Researcher: The target is a short-chain dehydrogenase: MRSHQAVLPHDVLRGRVAVVTGSSRGLGFAMARELGLHGAAVVLAARSDDAVAAAVERLRADGIAASGRCCDTADLADVEALRDEAISRGTLDIWINNAGTSGVYGPTASTPVDDFTRVVRTNILGTFHGARVALPVFLAQGHGDLVNLYGQGDQGPVALQNAYASSKRWVRQFTETLRLETKGTGVRVHGMNPGLVETDLLGRVASQPGFEHRLGALQVVVALWGQSAGQAARPIVGLVTSDAAEFRFLTKRRLVTRGLRNILGGRLRRTNRMPLQVTVVHPDPQP

The starting minibinder is: MEILKGFTKLERKIILFIFAFVEEGGSPDQFFNGFMLYDFENELDDEDDVEKWYEEHKEIFRRQR

Predicted complex (target, then binder):
Amino acid sequence: MRSHQAVLPHDVLRGRVAVVTGSSRGLGFAMARELGLHGAAVVLAARSDDAVAAAVERLRADGIAASGRCCDTADLADVEALRDEAISRGTLDIWINNAGTSGVYGPTASTPVDDFTRVVRTNILGTFHGARVALPVFLAQGHGDLVNLYGQGDQGPVALQNAYASSKRWVRQFTETLRLETKGTGVRVHGMNPGLVETDLLGRVASQPGFEHRLGALQVVVALWGQSAGQAARPIVGLVTSDAAEFRFLTKRRLVTRGLRNILGGRLRRTNRMPLQVTVVHPDPQP
Amino acid sequence: MEILKGFTKLERKIILFIFAFVEEGGSPDQFFNGFMLYDFENELDDEDDVEKWYEEHKEIFRRQR
């Protein structure tokens, strides 16, 4: 339940330390930047040393206290090291499980096994690992905010994306359980569904053979309901300064009003919608 | 519908899909699931096709418990 509707102070997160996983680019970077612009010291994490270093430099150029580590969230030792990095900066106050990946589009019965496993390791185990290392710290302190990123599938089934959608349903269930376990402790646990977030560069998607033509609908959905990473990140500060159980961008009302508004504004008539590059991923050969 | 005359075929299909969604009271995930199963560019040519498709598939939009 939100207790206030007032404009948040520019430095509302002064003295706070925030970890954001999957934060070298995209939504994770934008959320880290938003937290930093409101006074937090931020610790970035991603799988590439070079990408993390570049992202840290970009935040420091904006005057944000930033550091980062190469971290595979599917590796518990990496997540423990990330927690320790944050503690070395002061306390650990905010942990955002943002690292995630989508899988290959297509039917479950022909989904490449390694692709499904990769989604589980990142979206499920990565979320568990972040919670597992952050929550003991938060509970000992009597305060802290854990945020788990939701996505399409968190409210119900989604065809042809079973690995991703099921992982987000798992994340929502996991998050709701944590809220029950942390009630009355001073620790807050939140879900965040940012809606459809446009990538910076290209709409690269992977598809099984024969299903790539259905991805044309993605360009339409992004045109009508998509947000930039910067726009999608804006609610994060309000979320971690409230008791809200979740933030969800695409409500039923906004789905209708934003869709109709953007149709009236001609969003579907523009000729140079961002191209969608589809990579075809073949199943393993049969013996 | 005469109020849709100023829209392209694609725009009309999507407007009708939004209205069908409102009538059935589904979730945004169910709405976008219907989008992925519904080939707006290749399978349907006019408004009647959207209504027919909707009637055949409206269980997608039913509210979950």

Modeller: All structures and binding effects here come from computation rather than measurement.

Researcher: What do Gly26Trp and Leu37Trp do in the binder? The Gly26 backbone hydrogen-bonds to target Lys252, and Leu37, in helix 2, rests on target Ala159.

Modeller: The pair is predicted to be neutral, so the parent sequence, our best so far, stays. The backbone bond survives, and Trp37 also reaches target Arg214, without evident benefit.

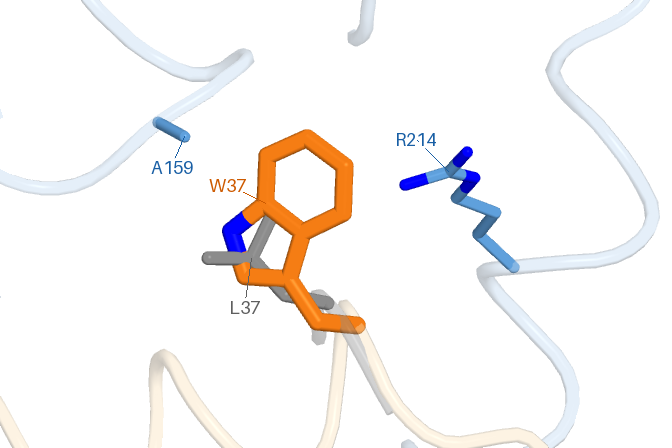
Leu37Trp beside target Ala159 and Arg214, with the old side chain gray, the new one orange and target residues blue. Here and below, any dashes link polar atoms that lie close in one sampled model; the text goes by what most predictions agree on, which may be fewer bonds.

Researcher: What about Phe31Pro with Met36Gln, in helix 2? Phe31 lies against target Trp225 and Leu255, and Met36 against target Tyr105.

Modeller: This is computed to be strongly unfavorable, and no reliable bound arrangement emerges. Proline may disrupt the helix as well as removing the ring, though glutamine could contribute.

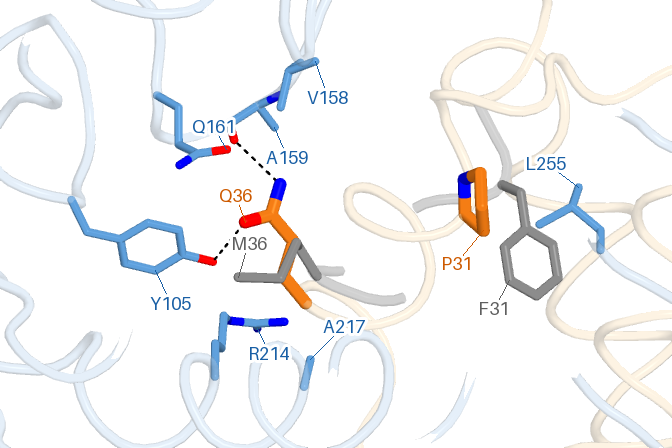
Met36Gln and Phe31Pro, with target residues including Tyr105, Arg214 and Leu255.

Researcher: And Ser27Asn? This loop serine only grazes target Gln155 and Lys252.

Modeller: The prediction is essentially unchanged. Asn27 just brushes Gln155, suggesting a peripheral position.

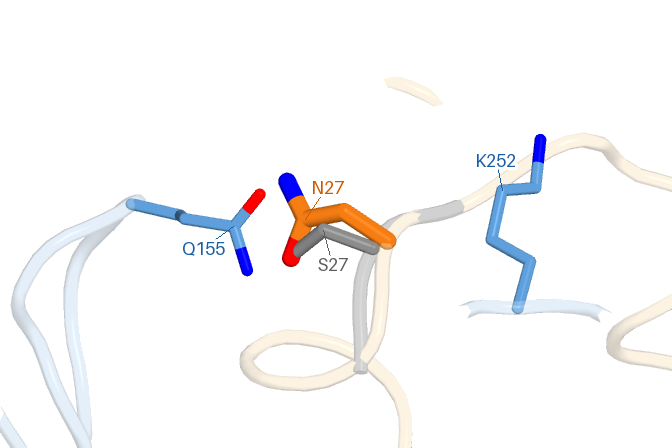
Ser27Asn near target Gln155 and Lys252.

Researcher: How about Gly26Ala with Pro28Ile? Gly26 has its backbone bond, and Pro28, in helix 2, touches target Lys252 and Leu255.

Modeller: This variant is expected to enhance affinity and becomes the parent sequence. Ala26 keeps the bond, Ile28 adds target Leu250 and Thr251, and binder Asp29 gains a hydrogen bond to the backbone of target Gly156. Broader packing by isoleucine is a plausible reason, but neither substitution appears alone.

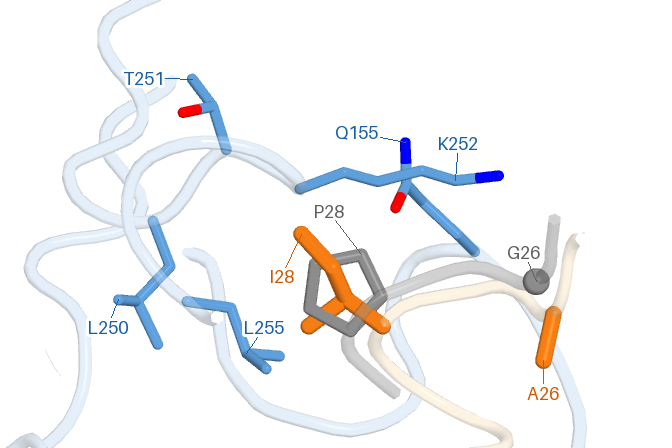
Pro28Ile and Gly26Ala, with target Leu250, Thr251, Lys252 and Leu255.

Researcher: What of Gly25Asp with Asn33Asp? Loop residue Gly25 skims target Lys252. Asn33, in helix 2, contacts target Val158 and hydrogen-bonds to the backbone of target Ala159.

Modeller: They come out level in the prediction and are not retained. Asp25 forms a salt bridge and backbone hydrogen bond with Lys252, while Asp33 preserves asparagine's contacts. The cost of stripping water from the charges may cancel any gain.

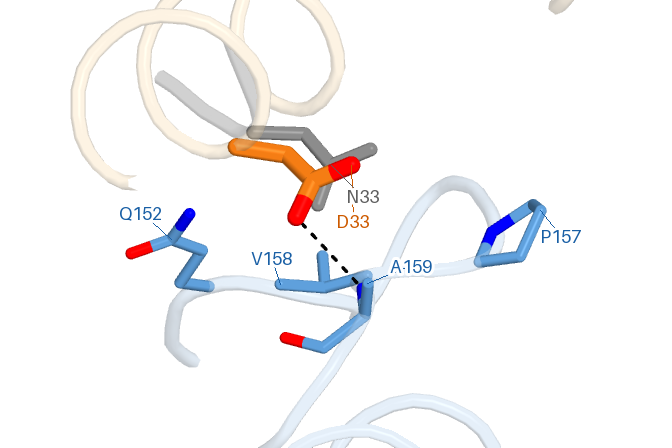
Asn33Asp beside target Val158 and Ala159.

Researcher: What does Phe31Asp do, where the ring meets target Trp225 and Leu255?

Modeller: It is predicted to be severely deleterious. The binder cannot be placed with confidence, probably because a short, charged side chain suits this hydrophobic patch poorly.

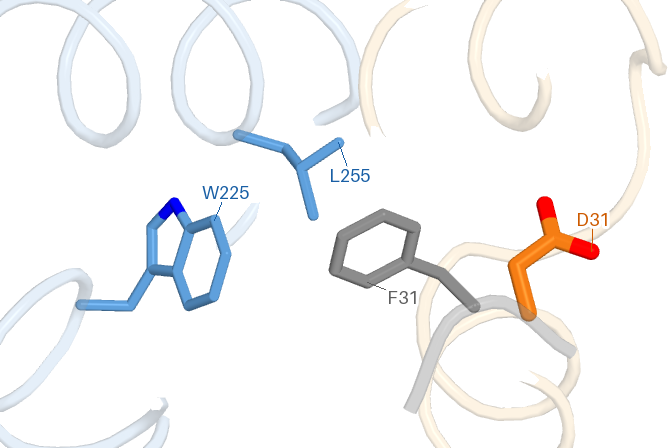
Phe31Asp with target Trp225 and Leu255.

Researcher: And Asn33Asp alone, at the contact with target Val158 and Ala159?

Modeller: Its computed effect is neutral. Asp33 keeps the hydrogen bond and adds packing against Ala159. Either side chain can accept a bond from a backbone amide, which may explain the tolerance.

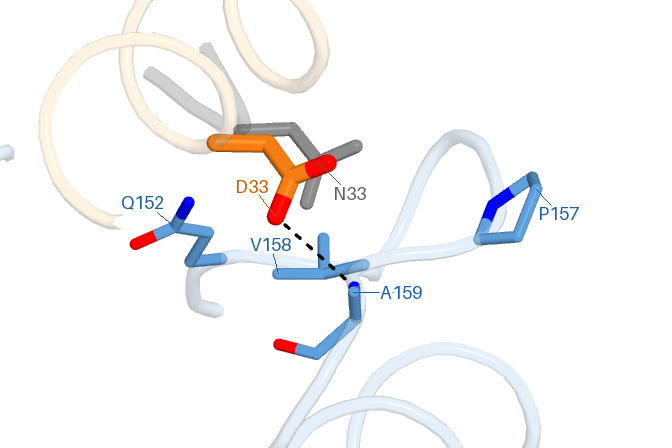
Asn33Asp with target Gln152, Pro157, Val158 and Ala159.

Researcher: How does Phe21Glu with Asn33Phe fare? Phe21, in helix 1, covers target Lys252, Leu255 and Val256, and Asn33 bonds to target Ala159.

Modeller: It comes out behind in the prediction. Glu21 makes no lasting contact, and Phe33 touches Ala159 without the hydrogen bond. Either loss could be responsible.

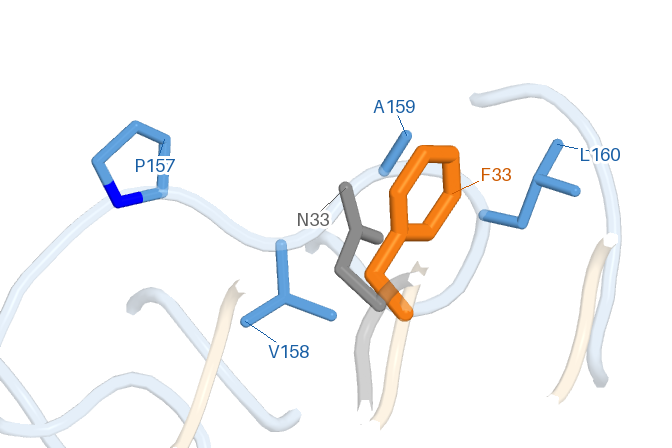
Asn33Phe near target Val158, Ala159 and Leu160.

Researcher: What about Phe31Leu, again at target Trp225 and Leu255?

Modeller: It is expected to reduce affinity sharply. Leu31 retains Leu255 but loses Trp225, and binder Glu11 loses its salt bridge to target Arg269. Hydrophobicity alone seems insufficient here; the ring's reach and shape probably matter.

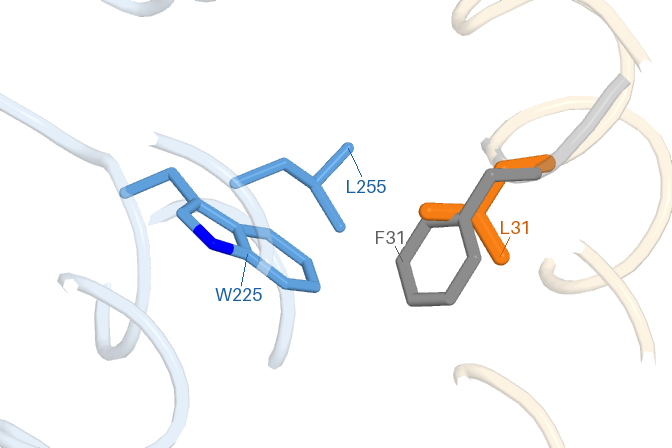
Phe31Leu with target Trp225 and Leu255.

Researcher: And Ile18Val with Ile28Met? Ile18, in helix 1, contacts target Trp225, Val256, Gly259 and Leu260, while Ile28 spans target Leu250, Thr251, Lys252 and Leu255.

Modeller: The prediction puts this pair far behind. Val18 loses Gly259 and Leu260, and Met28 loses Thr251 and Lys252. Shorter valine and flexible methionine may both fit less snugly, but their effects cannot be separated.

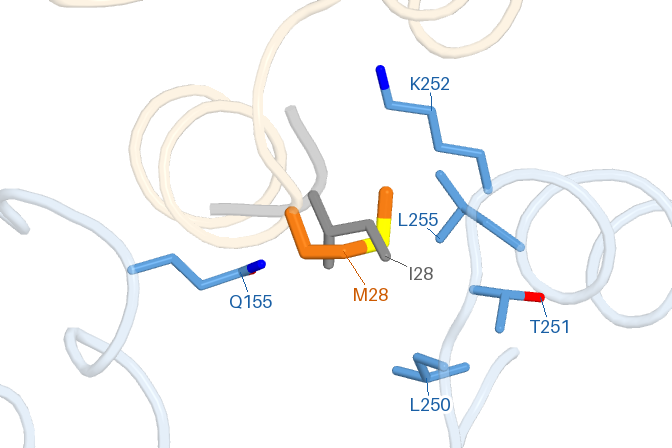
Ile28Met with target Leu250, Thr251, Lys252 and Leu255.

Researcher: What happens with Phe21Ser and Ala26Thr? Phe21 sits on target Lys252, Leu255 and Val256, and the Ala26 backbone bonds to that lysine.

Modeller: Together they are computed to be unfavorable. Ser21 scarcely reaches Leu255, and Thr26 loses the backbone bond. As with glutamate, giving up the ring may cost packing, though both variants carry a second substitution.

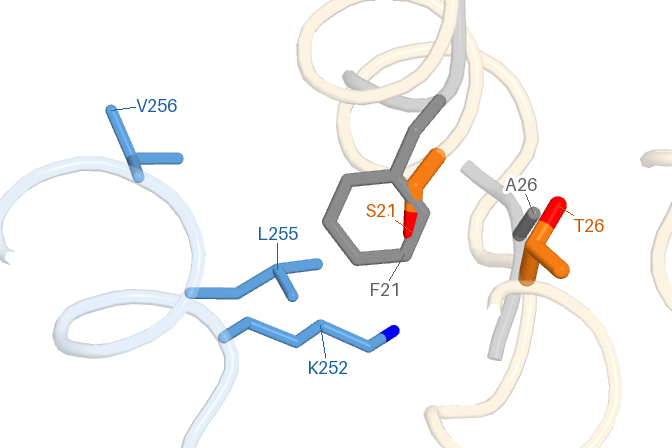
Phe21Ser and Ala26Thr beside target Lys252, Leu255 and Val256.

Researcher: What about Gly25Asp alone, where glycine lightly touches target Lys252?

Modeller: Predicted affinity stays about the same. The salt bridge and backbone bond appear again, but an ion pair on a loop may gain little over contact with water.

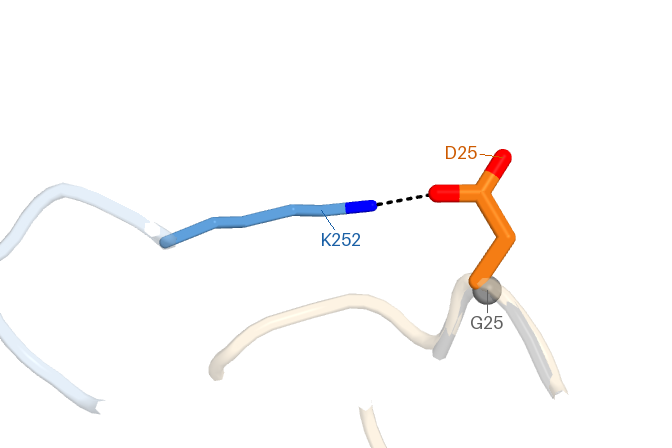
Gly25Asp beside target Lys252.

Researcher: And Ile15Gln with Phe31Tyr? Ile15, in helix 1, leans on target Leu260 and Ile263, and Phe31 on target Trp225 and Leu255.

Modeller: This variant is predicted to be strongly deleterious. Tyr31 keeps the ring's partners, whereas Gln15 hardly meets its own, and binder Glu41 loses a salt bridge to target Arg273. Lost hydrophobic packing at position 15 is a plausible cause, but tyrosine's hydroxyl could also carry a cost.

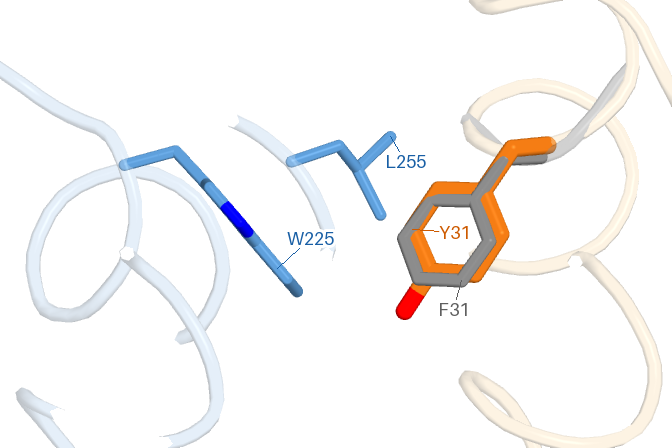
Phe31Tyr with target Trp225 and Leu255.

Researcher: What does Leu44Glu do? This loop leucine has no consistent target contact.

Modeller: It is predicted to be beneficial and joins the parent sequence. Glu44 has no consistent partner on the target either, so contacts do not explain the gain.

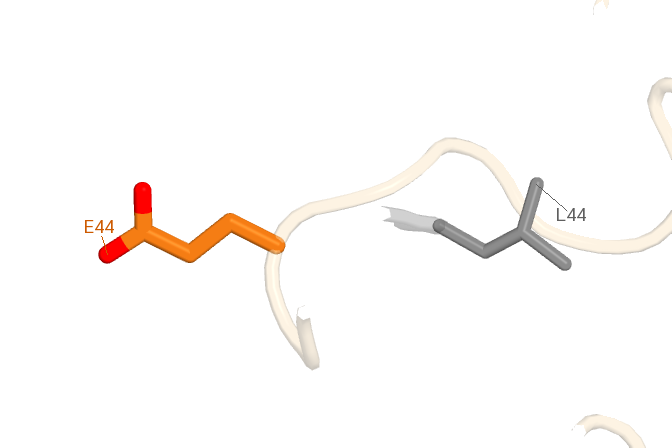
Leu44Glu, with the old binder overlaid on the new pose and no target residue near enough to draw.

Researcher: Which design is best overall?

Modeller: The one carrying Gly26Ala, Pro28Ile and Leu44Glu, which comes out far ahead of the start in the prediction, with a confidently modelled interface: MEILKGFTKLERKIILFIFAFVEEGASIDQFFNGFMLYDFENEEDDEDDVEKWYEEHKEIFRRQR

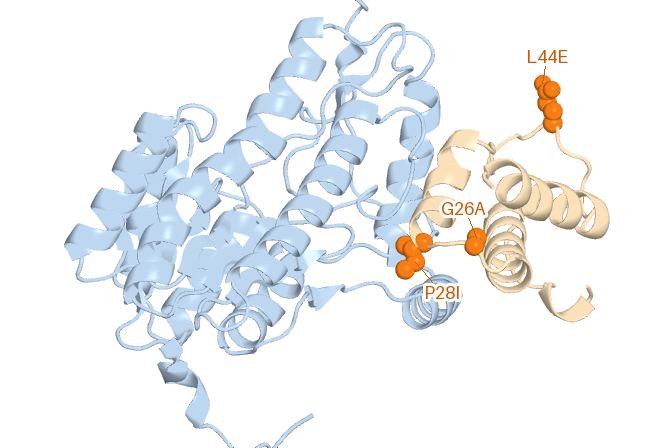
The final complex, with the target pale blue, the binder pale orange and side chains differing from the start as orange spheres.

Researcher: What does this target want from a binder?

Modeller: The predictions favor closely fitting hydrophobic side chains against target Trp225 and the stretch from Leu250 to Ile263. Binder Phe31 is the clearest case. Paired substitutions also support phenylalanine at 21 and isoleucine at 15, 18 and 28. Binder Phe7, Phe32 and Phe35 extend the modelled packing, but are never varied.

Around that core, the predictions favor keeping hydrogen bonds to the target backbone, through binder Asp29 and asparagine or aspartate at 33. They also favor alanine at 26 alongside Ile28, and glutamate at 44. An extra salt bridge at 25 offers no evident computed gain. What they argue against is shrinking the core side chains, making them polar or charged, or putting proline at 31.